Shaping a helical minibinder to fit translation initiation factor IF-1

The binding site on translation initiation factor IF-1 poses a problem of mixed chemistry. Arginines and lysines lie close to glutamates and to exposed nonpolar side chains, so a binder must cover the greasy patches without stranding a charge. All structures and binding outcomes here come from computation, not from experiment.

Target sequence: MSQNKDLERTGIVVESLPNIMFRVKLEPVSGQEEGEEILTYLSGKMRLHRIRVLVGDKVLLELEPYGGKARIIKRL

Starting binder sequence: PSEEEEEELRREIRFYFRLFDDVFFAVMTTKSAKVAKKLLKALIEYVSKQDIKARETKELLEITLAEFERRIRQIEREERRRRRESQ

Modelled complex:
């Protein structure tokens, strides 16, 4: 029912890739100097509303609990 | 519409948007036209048996199918190019 907020992270788009995918540098967690870079894709909701994402944009991501994929769910 | 009907529509939207996103990721990351076509066919077969009510779900489905068709054509072009270069 409720969303698990631990699966939501923020980051900065560092590269636009083919096929509506993006490389995003995650905001670092406490105790880290830099966050990791992760492959992401644009969520269906954003595609439905034709939201464009560009290098430099701050974005909200949703991570999969059992998979390595992440999706961009909001442009901040 | 009643609160119950609205909640049912919201549940439908959450379910299908997640399903379409998962299949989208699989189609966009595969290098095999055969795999992408199989995923597209399976999605179409599954949704054709469902009573989808929400307009948003139907709209995203249409967009997603068009994205899959474009992606499949892209993979096929890449496969043909690789074959020419290996001859």
């Amino acid at each position: 029912m409720s969303q698990n907020k631990d699966l939501e992270r923020t980051g900065i788009v560092v590269e636009s890739l083919p096929n509506i995918m993006f490389r995003v540098k995650l905001e670092p967690v406490s105790g880290q100097e830099e966050g990791e870079e992760i492959l992401t894709y644009l969520s269906g909701k954003m595609r439905l509303h034709r939201i464009r994402v560009l290098v430099g944009d701050k974005v909200l991501l949703e991570l999969e609990p059992y998979g390595g994929k992440a999706r961009i769910i909001k442009r901040l | 519409p009643s609160e119950e009907e609205e909640e049912e529509l919201r549940r439908e939207i959450r379910f299908y948007f997640r399903l379409f996103d998962d299949v989208f990721f699989a189609v966009m990351t595969t290098k095999s036209a055969k795999v992408a076509k199989k995923l597209l066919k399976a999605l179409i077969e599954y949704v054709s048996k469902q009573d989808i009510k929400a307009r948003e779900t139907k709209e995203l489905l249409e967009i997603t199918l068009a994205e899959f068709e474009r992606r499949i054509r892209q993979i096929e072009r890449e496969e043909r190019r690789r074959r020419r270069e290996s001859q």

The starting binder meets the target with helices 1 and 3. Each round edits the current lead, initially this design, and is compared with it.

Round 1 introduces D21E, T29I and L60D, and predicted affinity falls sharply. In the lead, binder D21 on helix 1 forms salt bridges with target R47 and R71 and a hydrogen bond to the backbone of target G44. Glutamate may reach too far for that arrangement, while aspartate at binder position 60 puts a charge where leucine rested on target G44. Binder T29 only grazes target M21. The variant has no reliable pose, so these explanations remain inferences.

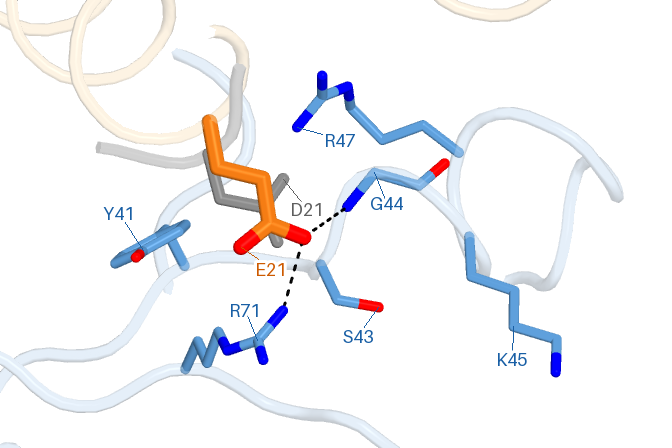
Binder edit D21E beside target G44, R47 and R71, with the old side chain gray, the new one orange and target residues blue. These views use one predicted model apiece and draw its polar contacts as dashes; the discussion ignores those that don't recur across predictions.

Round 2 combines R18I, L60I and E67D, and the modelled interaction gets much weaker. Isoleucine cannot reproduce the salt bridges from binder R18 to target E62 and E64, and shortening binder E67 on helix 3 may pull its charge away from target R47. L60I changes the shape facing target G44. With the binder's placement uncertain, the causes cannot be separated.

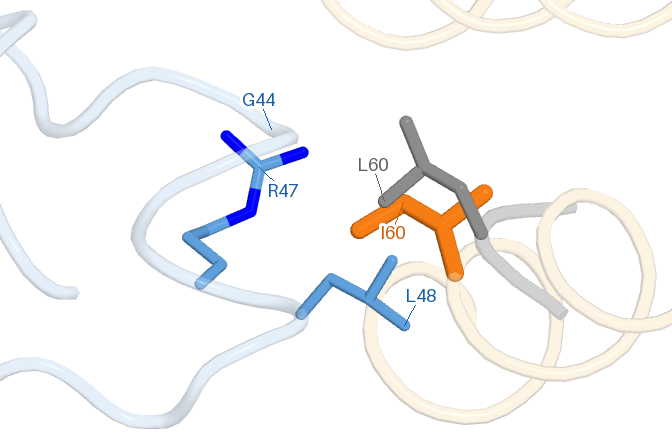
Binder edit L60I near target G44, R47 and L48.

With F17L and F25V, round 3 is strongly disfavored by the calculation. Both edits remove rings from helix 1, where binder F17 lay against target K45 and L48, and F25 against target Y41 and K69. Smaller side chains might leave gaps, but no dependable complex emerges to show which edit matters.

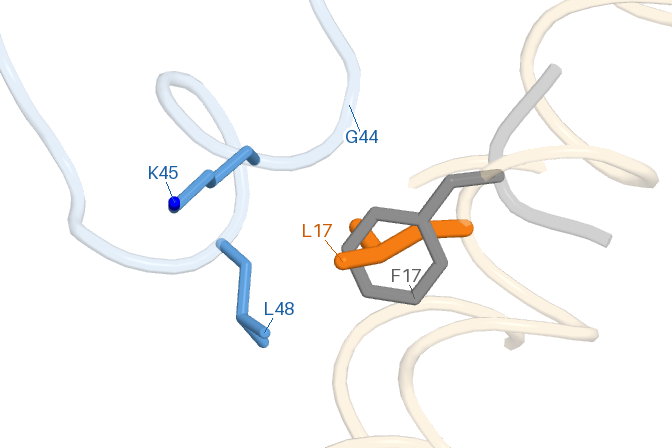
Binder edit F17L near target G44, K45 and L48.

Round 4 makes F24W and I63H, and predicted affinity rises. Tryptophan at binder position 24 on helix 1 retains contact with target Y41 and R47 and trades I20 for M21, which binder F25 now also reaches. Histidine on helix 3 touches target L48, as isoleucine did. The broader indole ring plausibly covers this patch better, although the two edits share the result. Both enter the current lead.

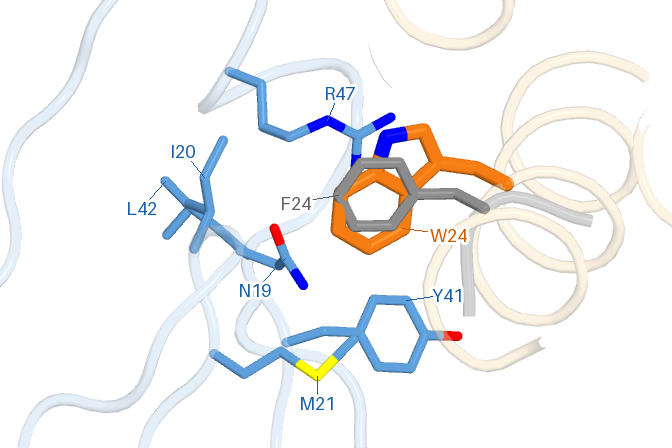
Binder edit F24W among target I20, M21, Y41 and R47.

D21Y, alone in round 5, is predicted to bind far more weakly. Binder D21 held a compact negative charge between target R47 and R71 while hydrogen bonding to target G44. A neutral ring cannot form those salt bridges and may not fit, which could explain why the model no longer settles on a pose.

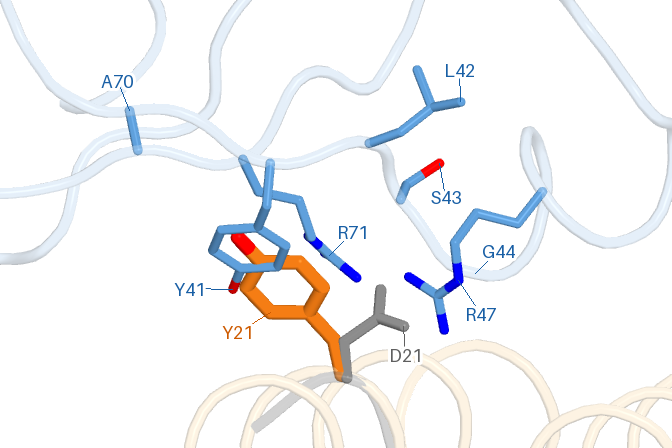
Binder edit D21Y, overlaid on the lead's pose, near target G44, R47 and R71.

Round 6 pairs D21F with R71N and is expected to reduce affinity greatly. The binder's own R71, on helix 3, only brushed target N19. The likelier cause is phenylalanine at binder position 21, which offers the target's arginines no countercharge, though no trustworthy pose is available to check this.

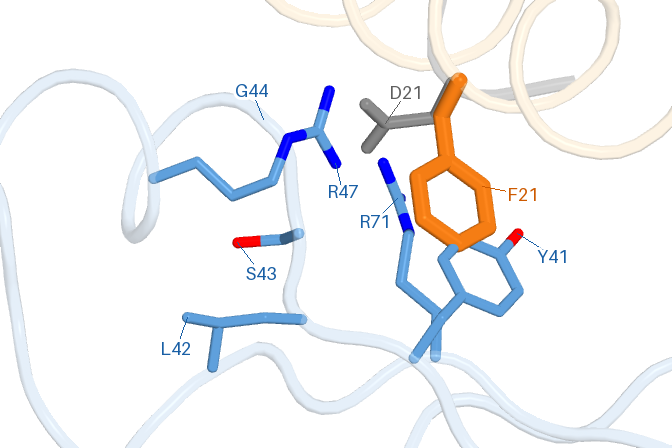
Binder edit D21F, overlaid on the lead's pose, near target S43, R47 and R71.

In round 7, F15Y, L60M and S86P make the modelled interaction stronger. Binder positions 15 and 86, on helix 1 and in a loop, make no lasting target contact before or after. At position 60 on helix 3, methionine keeps leucine's contact with target G44 and adds L48. Its flexible chain may follow this target helix better, but its contribution is not isolated. All three edits carry forward.

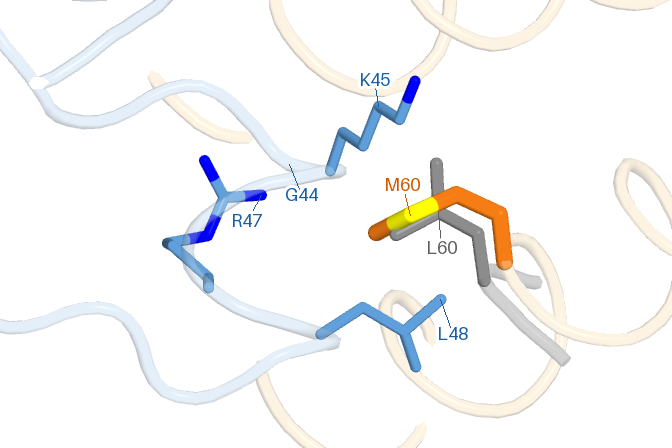
Binder edit L60M beside target G44, K45 and L48.

Round 8 brings R18W, F25Y and E67W, and predicted affinity drops steeply. The tryptophans remove the charges that paired binder R18 with target E62 and E64, and binder E67 with target R47. F25Y adds a hydroxyl to a ring nestled among target M21, L39, Y41 and K69. Lost salt bridges are a reasonable suspect, though the binding geometry is unresolved.

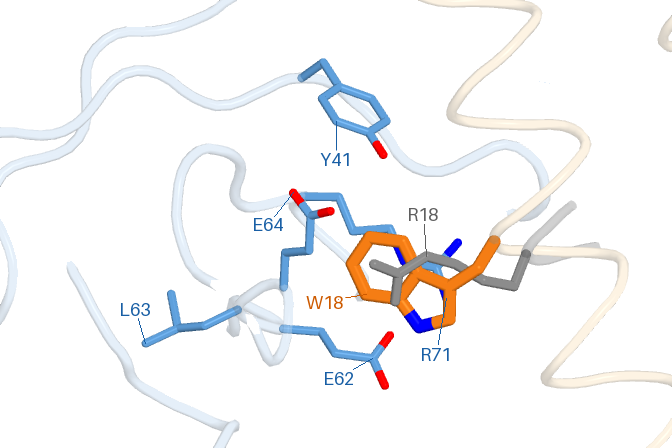
Binder edit R18W near target E62, E64 and R71.

Round 9 makes the single edit F17G, and the binder is predicted to bind more tightly. Phenylalanine leaned on target K45, whereas glycine barely meets target R71. Binder M60 moves from target G44 and L48 onto K45, binder R11 gains target M1, and binder D21 leaves target Y41. Glycine usually destabilizes helices, but removing the ring may let the surfaces settle together differently. G17 joins the current lead.

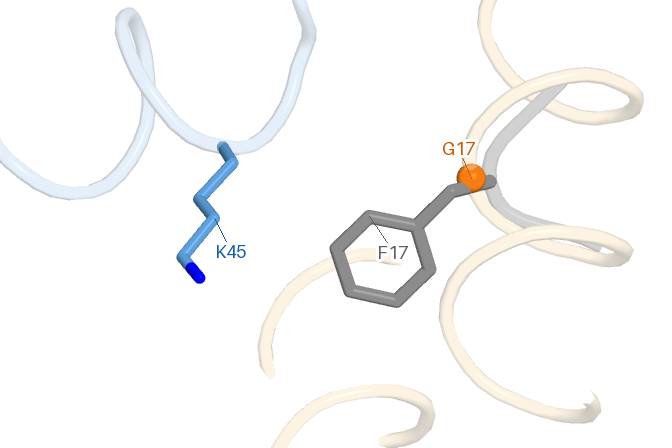
Binder edit F17G near target K45.

The reversion W24F in round 10 is disfavored by the calculation. Binder W24 by now spans target I20, M21, Y41 and R47, while phenylalanine holds only Y41 and R47. This isolated edit supports tryptophan at this position, probably because the larger ring reaches the nonpolar I20 and M21.

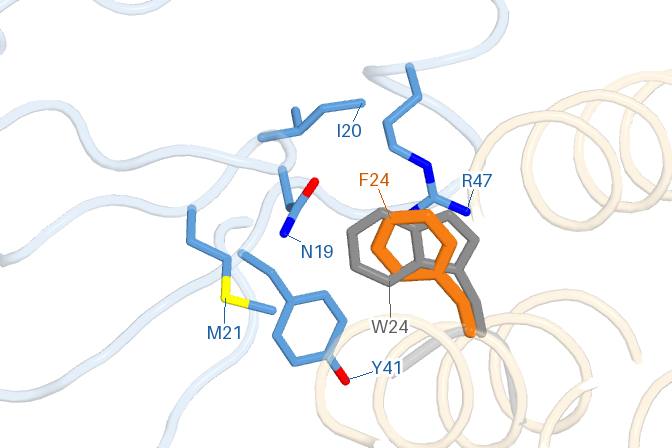
Binder edit W24F among target I20, M21, Y41 and R47.

Round 11 tests T29Y and E67Y, and the modelled interaction weakens greatly. Binder T29 had little contact with target M21, whereas binder E67 both lay against target R47 and balanced its charge. Tyrosine cannot supply that salt bridge, though without a credible pose, crowding at binder position 29 is also possible.

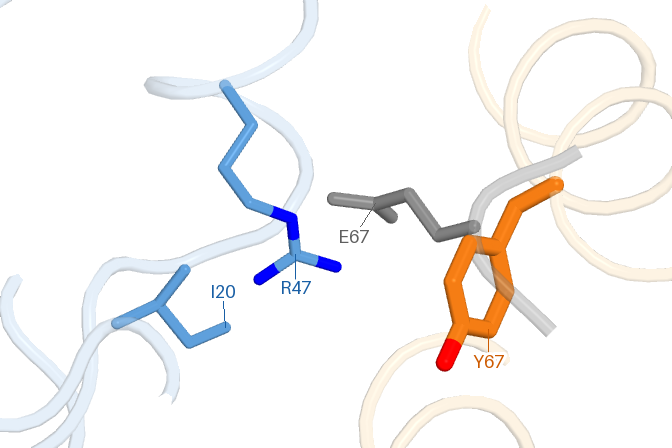
Binder edit E67Y near target I20 and R47.

For W24F, H63I and E67Q in round 12, predicted affinity falls a long way. Phenylalanine loses target M21 and Y41. Isoleucine keeps target L48 but gives up the contact binder H63 had with target R47, and glutamine reduces the salt bridge with that arginine to a hydrogen bond. The losses around this one target residue may compound the cost of the smaller ring.

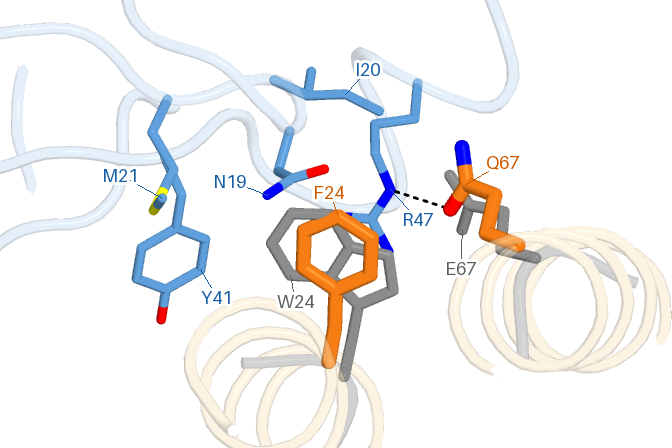
Binder edits W24F and E67Q near target I20, M21, Y41 and R47.

Round 13, with D22S, E67Q and Q74W, is predicted to bind much more weakly. Serine removes a like-charge pairing between binder D22 and target E64, which might seem helpful, and tryptophan loses a faint contact with target N19. Binder Q67 again offers target R47 a hydrogen bond in place of a salt bridge. Its recurrence suggests that the charge matters, although it is never changed alone.

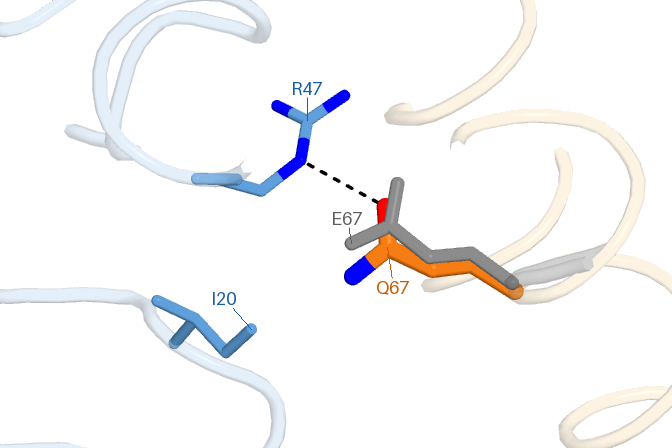
Binder edit E67Q beside target I20 and R47.

Round 14 applies E7D, F25G and E56R, which together are expected to reduce affinity severely. Binder E7 and E56 only skimmed target M1 and K45, respectively, though arginine could repel that lysine. F25G deletes the ring covering target M21, L39, Y41 and K69, probably the greater loss. The model cannot place this variant with confidence.

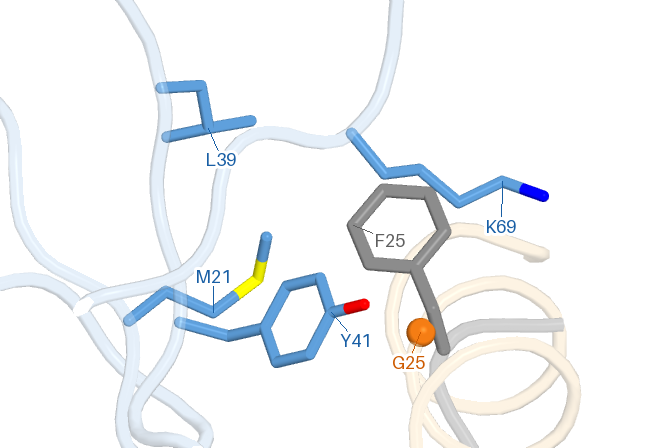
Binder edit F25G near target M21, L39, Y41 and K69.

Q50F in round 15 leaves predicted affinity essentially unchanged. Neither side chain at this binder loop position engages the target steadily, so the added ring has no partner. Binder R11 loses target M1 at no evident cost, suggesting that this contact is minor. The edit is not kept.

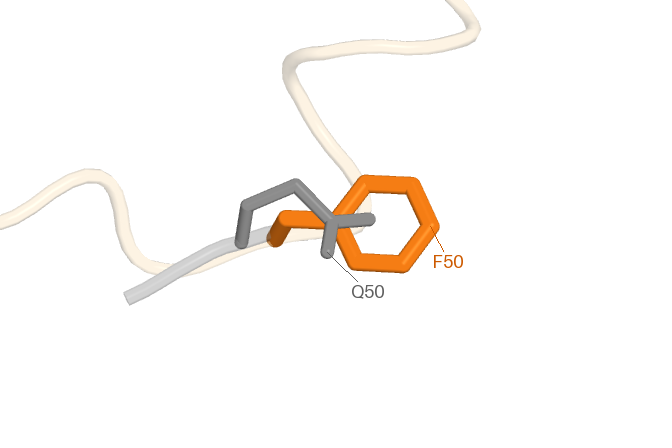
Binder edit Q50F, with no target residue close enough to be drawn.

Round 16 combines R14D, G17F and M60L, and the modelled interaction gets weaker. Binder position 14 loses its light contacts with target M1 and Q3. The restored F17 takes target K45, while binder position 60 shifts from K45 back to G44. This fits the earlier preference for glycine, though any of the three edits may contribute.

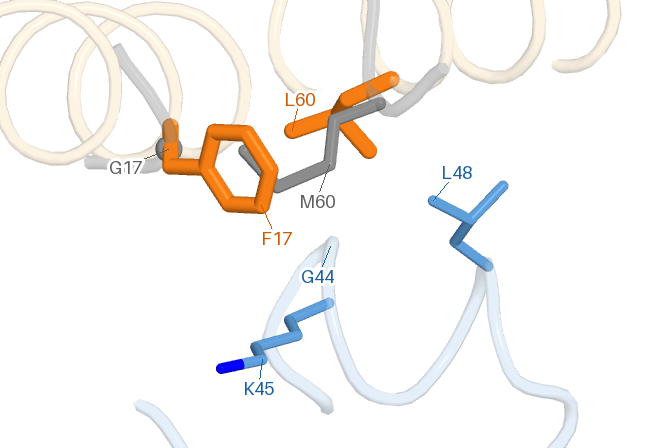
Binder edits M60L and G17F near target G44, K45 and L48.

Round 17 makes D21N, F25L and H63N, and the calculation disfavors it heavily. Asparagine resembles binder D21 in shape but lacks the charge for target R47 and R71. Leucine offers less surface than F25 to the patch around target Y41, and N63 may fall short of target R47 and L48. No convincing pose forms to distinguish these effects.

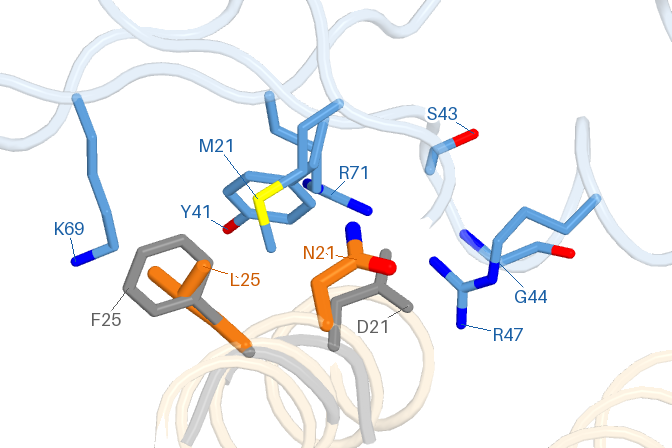
Binder edits D21N and F25L, overlaid on the lead's pose, near target M21, Y41, R47 and R71.

The best design overall is the lead from round 9, carrying F15Y, F17G, F24W, L60M, I63H and S86P. Its interface is modelled with confidence, and it is predicted to bind far more tightly than the starting binder.

Final binder sequence: PSEEEEEELRREIRYYGRLFDDVWFAVMTTKSAKVAKKLLKALIEYVSKQDIKARETKEMLEHTLAEFERRIRQIEREERRRRREPQ

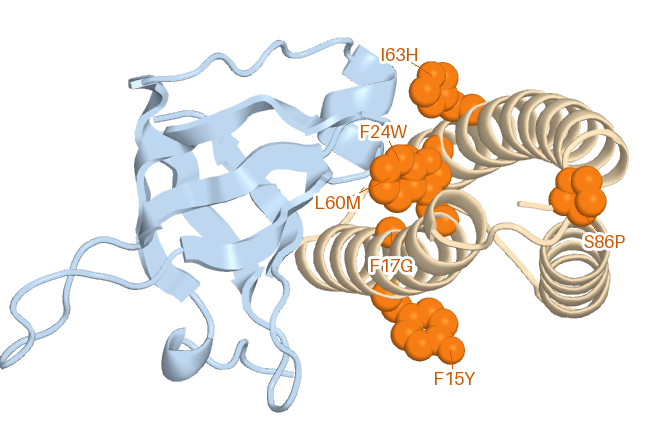
The final complex, with the target pale blue, the binder pale orange and side chains that differ from the start as orange spheres.

The predictions favor a binder that matches this target's charges and lays aromatic rings beside them. Binder position 21 appears to need a short acid for target R47, R71 and the G44 backbone. Position 24 prefers tryptophan across target I20, M21, Y41 and R47, and position 17 does better with glycine than with phenylalanine.

Evidence from combined edits also favors keeping binder F25 over target M21, L39, Y41 and K69, binder R18 opposite target E62 and E64, and binder E67 against target R47. Binder M60 and H63 accompany predicted gains and cover target K45, R47 and L48. The calculations argue against neutralizing or resizing the acids at 21 and 67 and against shrinking the rings at 24 and 25, and they find no benefit in added bulk at loop position 50, away from the target.